# Substitutions at the interface of a CopC minibinder

The starting design was a 73-residue, three-helix minibinder set against the loops and strands of copper resistance protein CopC from Acidisoma. All structures and binding outcomes here were predicted computationally, and none was measured.

Target sequence: MTIRIAAAAFAATLAFSTGAFAHAYPQTESPAKGSTIATAPTTLWIEFDDELEPAFTGMTVTDSMGMRMDSGKATVSSTDAHHLSIGLKPLAAGTYTVTWHATDTDTHKTHGSYTFTITQ

Starting binder: SESLTEERRAEVLAAAKELLKVLQSFPNPSPSILELIEYMKGILADPNLDVEDYDPKRIRAFAERIKAKIAAQ

Predicted complex (target, then binder):
Amino acid sequence: MTIRIAAAAFAATLAFSTGAFAHAYPQTESPAKGSTIATAPTTLWIEFDDELEPAFTGMTVTDSMGMRMDSGKATVSSTDAHHLSIGLKPLAAGTYTVTWHATDTDTHKTHGSYTFTITQ
Amino acid sequence: SESLTEERRAEVLAAAKELLKVLQSFPNPSPSILELIEYMKGILADPNLDVEDYDPKRIRAFAERIKAKIAAQ
């Protein structure tokens, strides 16, 4: 019960981590994950570490009340298949949640979320 | 309008069915193909599917890319 249960939980965590080479995950973001910025951006983007399949790759941006603050569908760049971007409505000061999901060109699916904060 | 939303839903589901058929035609599907098959089945079975996040044109283009992968094997 004791050591084997702990090892199984650790292995499950490692399995999630070891999927990074075969799965698309955010490498950099603008606004950066967890950042606080003074000026509201008009566009949000994520650069992934693998090539994206546009059909089932997307993201949304919501305010603290859960209201959609993105202004359209996310777009995978036609010249850089690692680049996902989306337009933003005017953003007031506050904390925003980016929720993303990705399918890479090898059909692997990933998802996640992060926040950024605008001080104005 | 409601009729445009119903038409959009029908287009999304039709494209999703096309992709599912293509995925199911793999003779020896990888684990990622099997996972995507289950994902597509979930979309088709979801009565509350938010169709605004799905683009039938992109789904059909993906189906064409998958067909090309199968033909190259």
């Amino acid at each position: 019960m004791t050591i084997r249960i702990a090892a199984a939980a650790f292995a499950a965590t490692l399995a999630f981590s070891t999927g990074a080479f075969a799965h698309a995950y955010p490498q950099t973001e603008s606004p950066a994950k967890g950042s606080t910025i003074a000026t509201a951006p008009t566009t949000l983007w994520i650069e992934f570490d693998d090539e994206l399949e546009p059909a089932f790759t997307g993201m949304t941006v919501t305010d603290s009340m859960g209201m959609r603050m993105d202004s359209g569908k996310a777009t995978v760049s036609s010249t850089d298949a690692h680049h996902l971007s989306i337009g933003l409505k005017p953003l007031a000061a506050g904390t925003y949640t980016v929720t993303w999901h990705a399918t890479d060109t090898d059909t692997h699916k990933t998802h996640g979320s992060y926040t950024f904060t605008i001080t104005q | 309008s409601e009729s445009l939303t119903e038409e959009r839903r029908a287009e999304v589901l039709a494209a999703a069915k096309e992709l599912l058929k293509v995925l199911q035609s793999f003779p020896n599907p990888s684990p990622s193909i099997l996972e995507l098959i289950e994902y597509m089945k979930g979309i088709l079975a979801d009565p509350n599917l938010d169709v605004e996040d799905y683009d039938p044109k992109r789904i059909r283009a993906f189906a064409e890319r998958i067909k090309a992968k199968i033909a190259a094997q």

The binder's Leu19, Tyr39, Met40, Ile43, Tyr54, Ile59 and Phe62 gathered around the target's Phe56, while Ser32 and Ile33 on binder helix 2 met the strand carrying target Thr107. From helix 3, Arg65 and Lys69 formed salt bridges with target Glu53 and Asp106, respectively.

## 1. Serine 32 to alanine

The binder's Ser32 hydrogen-bonded to target Thr107 and rested against His108. With alanine there, predicted affinity was lower, and the mutant could not be placed reliably on CopC. Losing the hydroxyl probably removed a useful polar anchor.

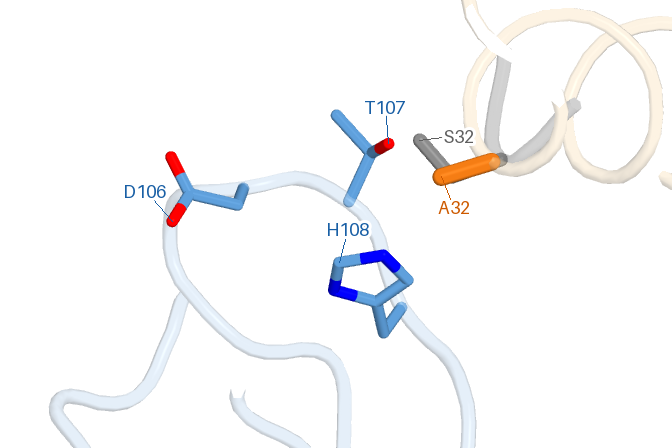
Serine 32 to alanine near target Asp106, Thr107 and His108, with the old side chain gray, the new one orange and target residues blue. Each close-up shows one of several predicted models, with close polar atoms joined by dashes; some don't hold up in repeat predictions, and the text doesn't count them.

## 2. Isoleucine 33 to valine

This substitution shortened binder Ile33, which lay against target Thr107, by one carbon. The mutant came out ahead in the prediction and became the best design so far. Valine kept the Thr107 contact, and binder Phe62 now reached target Thr103. The smaller residue may have let the helices settle differently, though the contacts did not establish a cause.

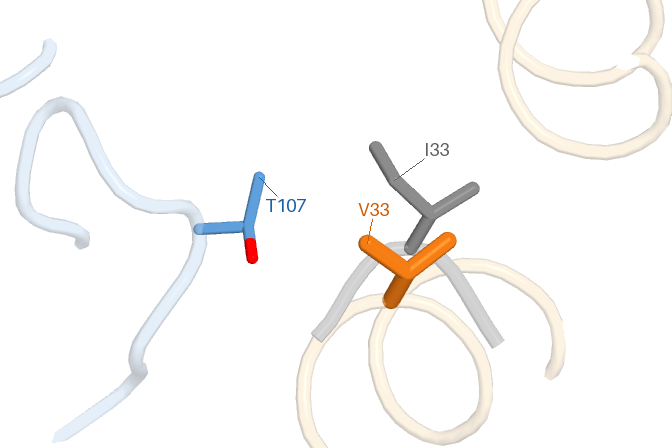
Isoleucine 33 to valine beside target Thr107.

## 3. Tyrosine 54 to phenylalanine

Tyr54, in a binder loop, leaned on target Phe56. Removing its hydroxyl left predicted binding essentially unchanged, so tyrosine stayed. Phenylalanine made the same contact, suggesting that the ring did the useful work.

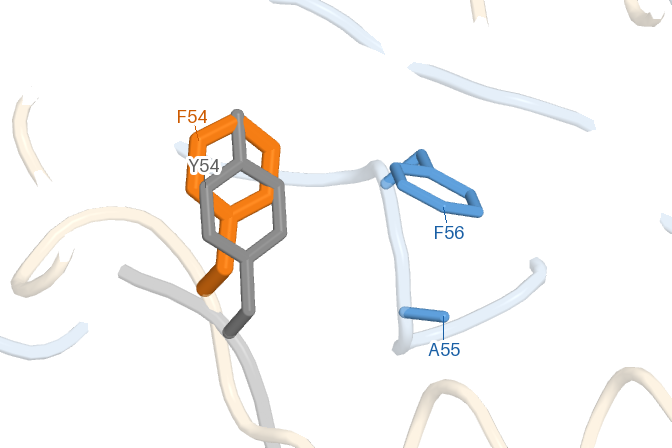
Tyrosine 54 to phenylalanine beside target Ala55 and Phe56.

## 4. Phenylalanine 62 to aspartate

On binder helix 3, Phe62 touched target Glu53, Phe56 and Thr103. The aspartate mutant was expected to be a much weaker binder. No dependable bound arrangement emerged, plausibly because a carboxylate would repel Glu53 and be costly to bury beside Phe56.

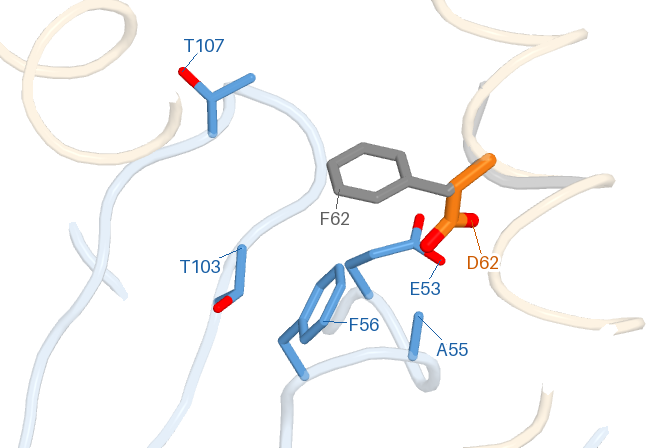
Phenylalanine 62 to aspartate, overlaid on the earlier pose, near target Glu53, Phe56 and Thr103.

## 5. Leucine 19 to isoleucine

Leu19 reached from binder helix 1 to target Phe56. Exchanging it for its isomer was predicted to diminish binding sharply, and the binder's placement became uncertain. Both residues are hydrophobic and equal in size, so shape was the likely issue: isoleucine branches nearer the backbone and fills space differently.

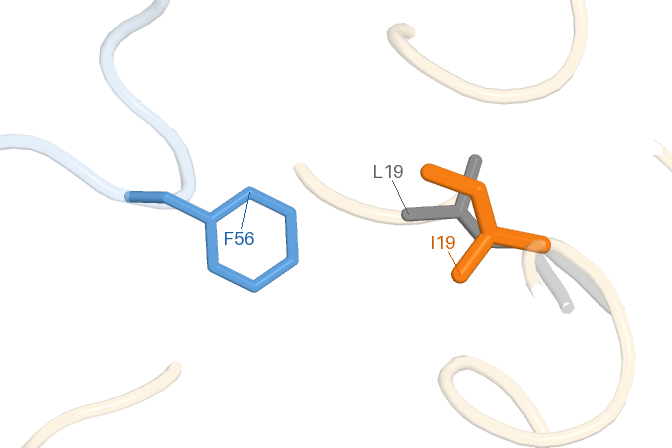
Leucine 19 to isoleucine next to target Phe56.

## 6. Serine 32 to arginine

Here a long, positively charged side chain replaced the binder serine that met target Thr107 and His108. The mutant came out far behind in the prediction, with no trustworthy docking. Arginine probably could neither fit so close to the strand nor reproduce serine's short-range hydrogen bond.

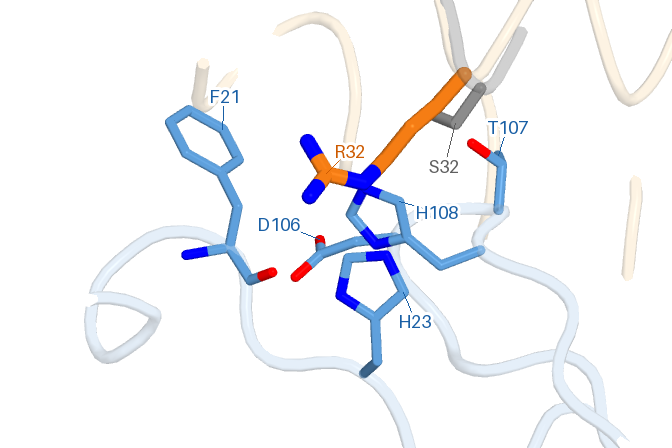
Serine 32 to arginine, overlaid on the earlier pose, near target His23, Asp106, Thr107 and His108.

## 7. Tyrosine 54 to isoleucine

The binder's Tyr54 ring, in contact with target Phe56, gave way to a branched aliphatic group. Predicted affinity was far lower, and the complex was poorly defined. Since phenylalanine had been tolerated, this position seemed to need the reach or flat face of a ring as well as hydrophobicity.

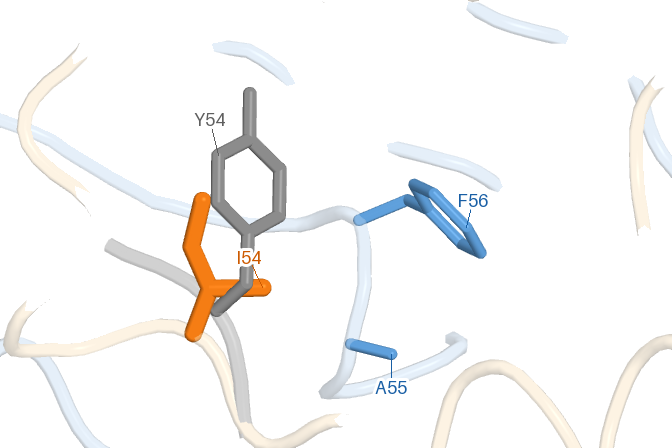
Tyrosine 54 to isoleucine beside target Ala55 and Phe56.

## 8. Leucine 19 to tyrosine

Tyrosine brought an aromatic ring to the spot where binder Leu19 touched target Phe56. This mutant was expected to be a far weaker binder and had no convincing position on the target. The bulk and hydroxyl may have disrupted the hydrophobic cluster. Together with the isoleucine result, this suggested a space closely fitted to leucine.

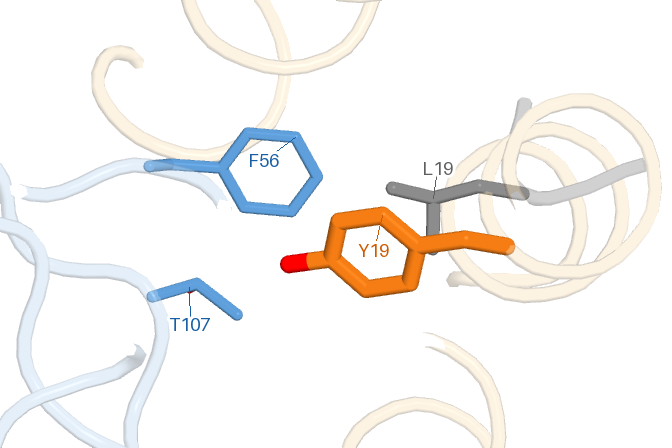
Leucine 19 to tyrosine near target Phe56 and Thr107.

## 9. Phenylalanine 62 to leucine

A smaller hydrophobic residue replaced binder Phe62, which sat against target Glu53, Phe56 and Thr103. The substitution was predicted to diminish binding greatly. Without a reliable model of the complex, the reason remained unclear, although leucine's forked tip may have fitted badly where a flat ring had lain.

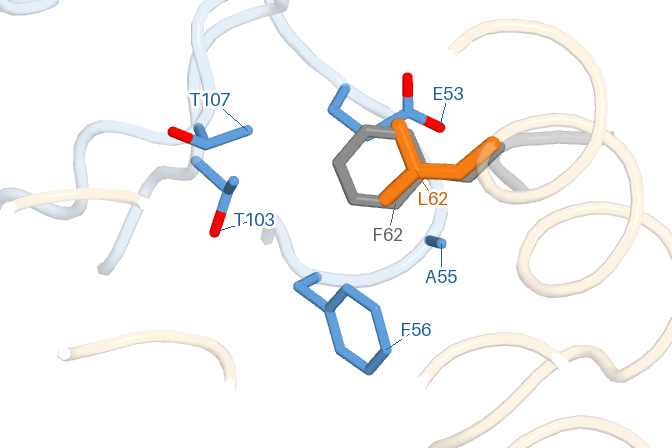
Phenylalanine 62 to leucine, overlaid on the earlier pose, near target Glu53, Phe56 and Thr103.

## 10. Leucine 36 to phenylalanine

In the best design so far, Leu36 on binder helix 2 contacted target Thr107. Phenylalanine was predicted to boost binding by a wide margin, and it was carried forward with Val33.

The new ring still touched Thr107 but also reached target Phe56, Thr103 and Lys109. Nearby, binder Ser32 gained a hydrogen bond to the backbone of target Asp106. The ring probably filled spare room between the Phe56 loop and the strands, where threonine methyl groups and the hydrocarbon stem of lysine can offer a nonpolar surface.

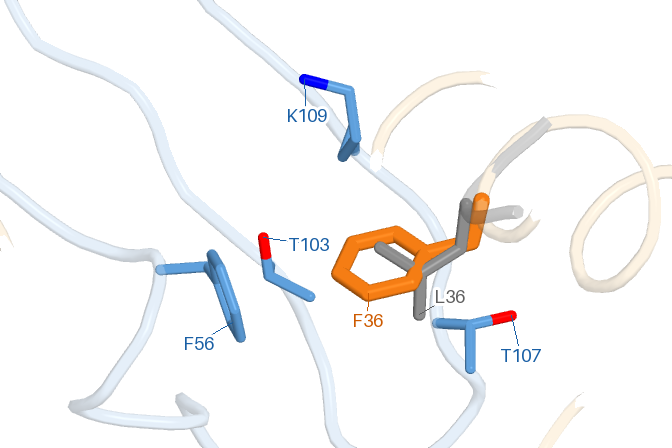
Leucine 36 to phenylalanine among target Phe56, Thr103, Thr107 and Lys109.

## 11. Serine 32 to glutamine

Binder Ser32 now hydrogen-bonded to target Thr107, His108 and the Asp106 backbone. With the longer, still polar glutamine, the mutant came out behind in the prediction. Gln32 rested on His108 without those hydrogen bonds, while binder Phe62 picked up a contact with target Thr107. Glutamine's amide likely extended too far to stand in for the hydroxyl.

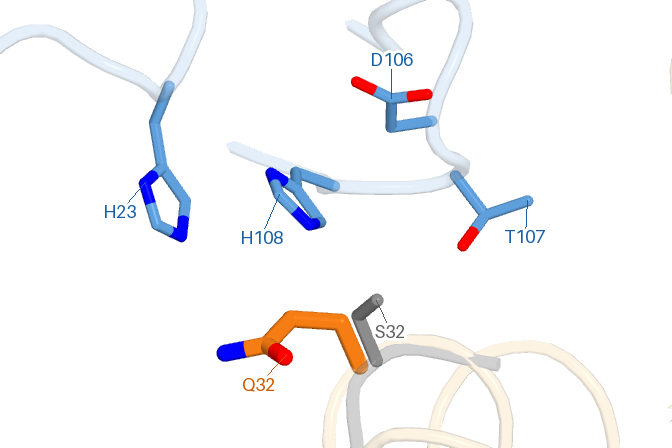
Serine 32 to glutamine near target His23, Asp106, Thr107 and His108.

## 12. Arginine 58 to glutamine

Arg58 on binder helix 3 lay across target Pro54 and Ala55. Predicted affinity was higher with glutamine, which joined Val33 and Phe36 in the best design so far. Gln58 touched the same residues, so the contacts did not explain the gain. Arginine had formed no salt bridge with the target, and a shorter side chain may have covered the patch with less loss of flexibility.

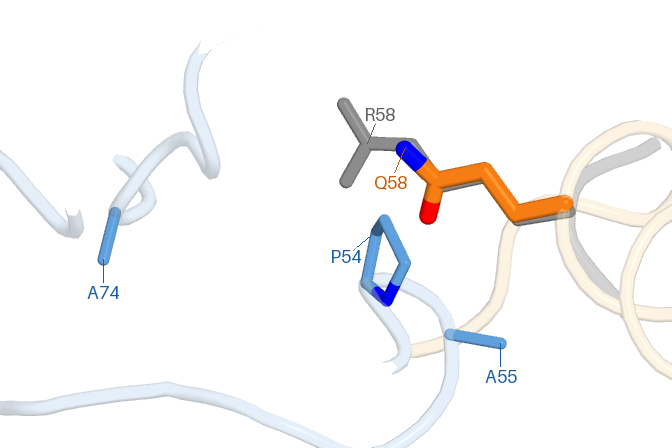
Arginine 58 to glutamine near target Pro54, Ala55 and Ala74.

## 13. Glutamine 58 to methionine

The binder's new Gln58, resting on target Pro54 and Ala55, was exchanged for nonpolar methionine. The two designs came out about level in the prediction, and glutamine was retained. Methionine covered the same patch, which suggested that the amide itself was not essential.

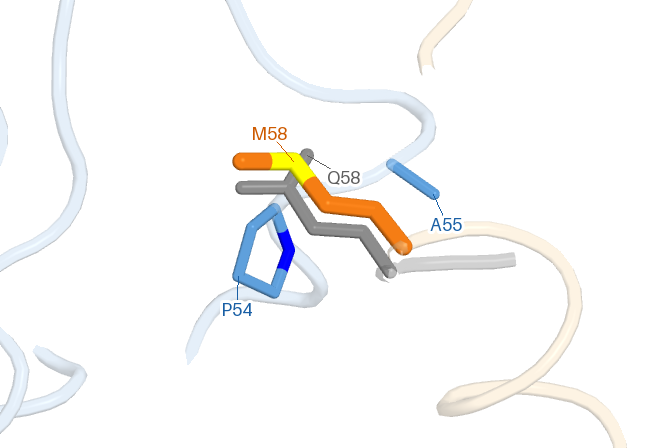
Glutamine 58 to methionine beside target Pro54 and Ala55.

## 14. Isoleucine 43 to asparagine

Ile43 on binder helix 2 belonged to the cluster around target Phe56. Polar asparagine made little difference to predicted affinity and was not adopted. Asn43 only grazed Phe56, so this part of the cluster apparently contributed little.

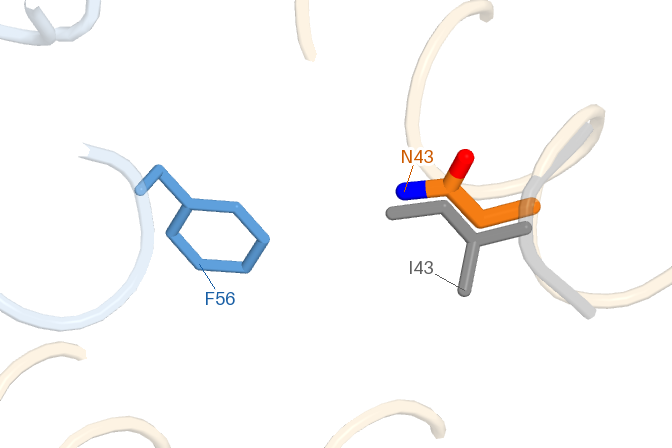
Isoleucine 43 to asparagine next to target Phe56.

## 15. Phenylalanine 62 to threonine

Small, hydroxyl-bearing threonine replaced the binder ring that contacted target Glu53, Phe56 and Thr103. Predicted binding held roughly steady, and Phe62 stayed in the best design so far.

Thr62 touched Glu53 and Phe56 and hydrogen-bonded to Glu53. Elsewhere, binder Val33 gained packing against target Thr107, while Ser32 lost its hydrogen bonds to His108 and the Asp106 backbone, along with the one from its own backbone to Thr107. The new interactions may have offset the losses. Unlike the aspartate and leucine mutants, this one also carried Phe36 and Gln58, which might have made the ring easier to spare.

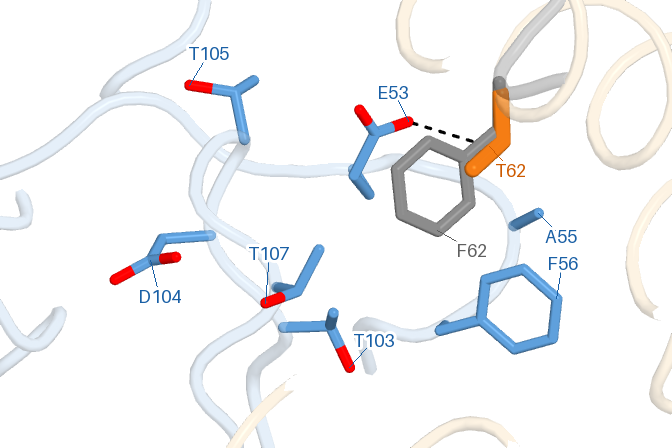
Phenylalanine 62 to threonine near target Glu53, Phe56, Thr103 and Thr107.

## 16. Phenylalanine 62 to arginine

This substitution put a positive charge where binder Phe62 met target Glu53, Phe56 and Thr103. Predicted affinity was much lower, and no credible binding mode was found. Although Glu53 offered an opposite charge, arginine was probably too long, or too costly to strip of water, for this site.

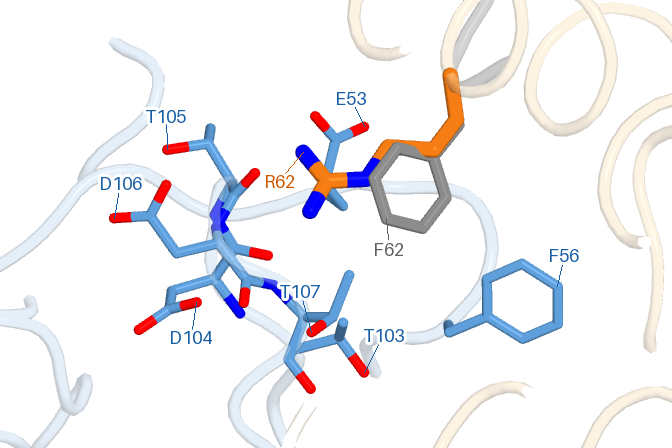
Phenylalanine 62 to arginine, overlaid on the earlier pose, near target Glu53, Phe56, Thr103 and Asp106.

## The final design and what CopC wanted

The best design overall combined isoleucine 33 to valine, leucine 36 to phenylalanine and arginine 58 to glutamine. It was expected to be a much stronger binder than the starting design, and its interface was predicted with confidence.

Final binder: SESLTEERRAEVLAAAKELLKVLQSFPNPSPSVLEFIEYMKGILADPNLDVEDYDPKQIRAFAERIKAKIAAQ

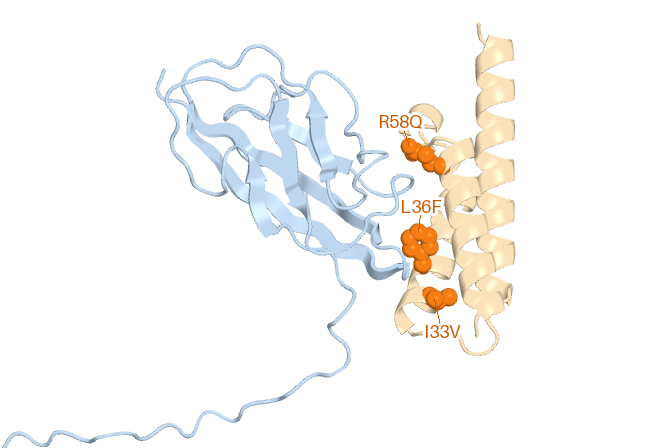
The final complex, with the target pale blue, the binder pale orange and side chains that differ from the start as orange spheres.

The predictions favored a closely fitted hydrophobic pocket around target Phe56. On the binder, that meant leucine at 19, an aromatic ring at 54 and phenylalanine at 36, which spanned from Phe56 to the neighboring strands. Phenylalanine also suited position 62, where only threonine matched it among the replacements tried. Binder Tyr39, Met40 and Ile59 lined the pocket too, and Arg65 and Lys69 kept their salt bridges, but none of these was varied.

Along target Asp106 to His108, the predictions preferred small binder residues: serine at 32 for its hydrogen bonds, and valine over isoleucine at 33. Over target Pro54 and Ala55, they favored uncharged glutamine or methionine at binder position 58, while position 43 tolerated asparagine. They argued against isoleucine or tyrosine at 19; alanine, glutamine and especially arginine at 32; isoleucine at 54; and aspartate, leucine or arginine at 62.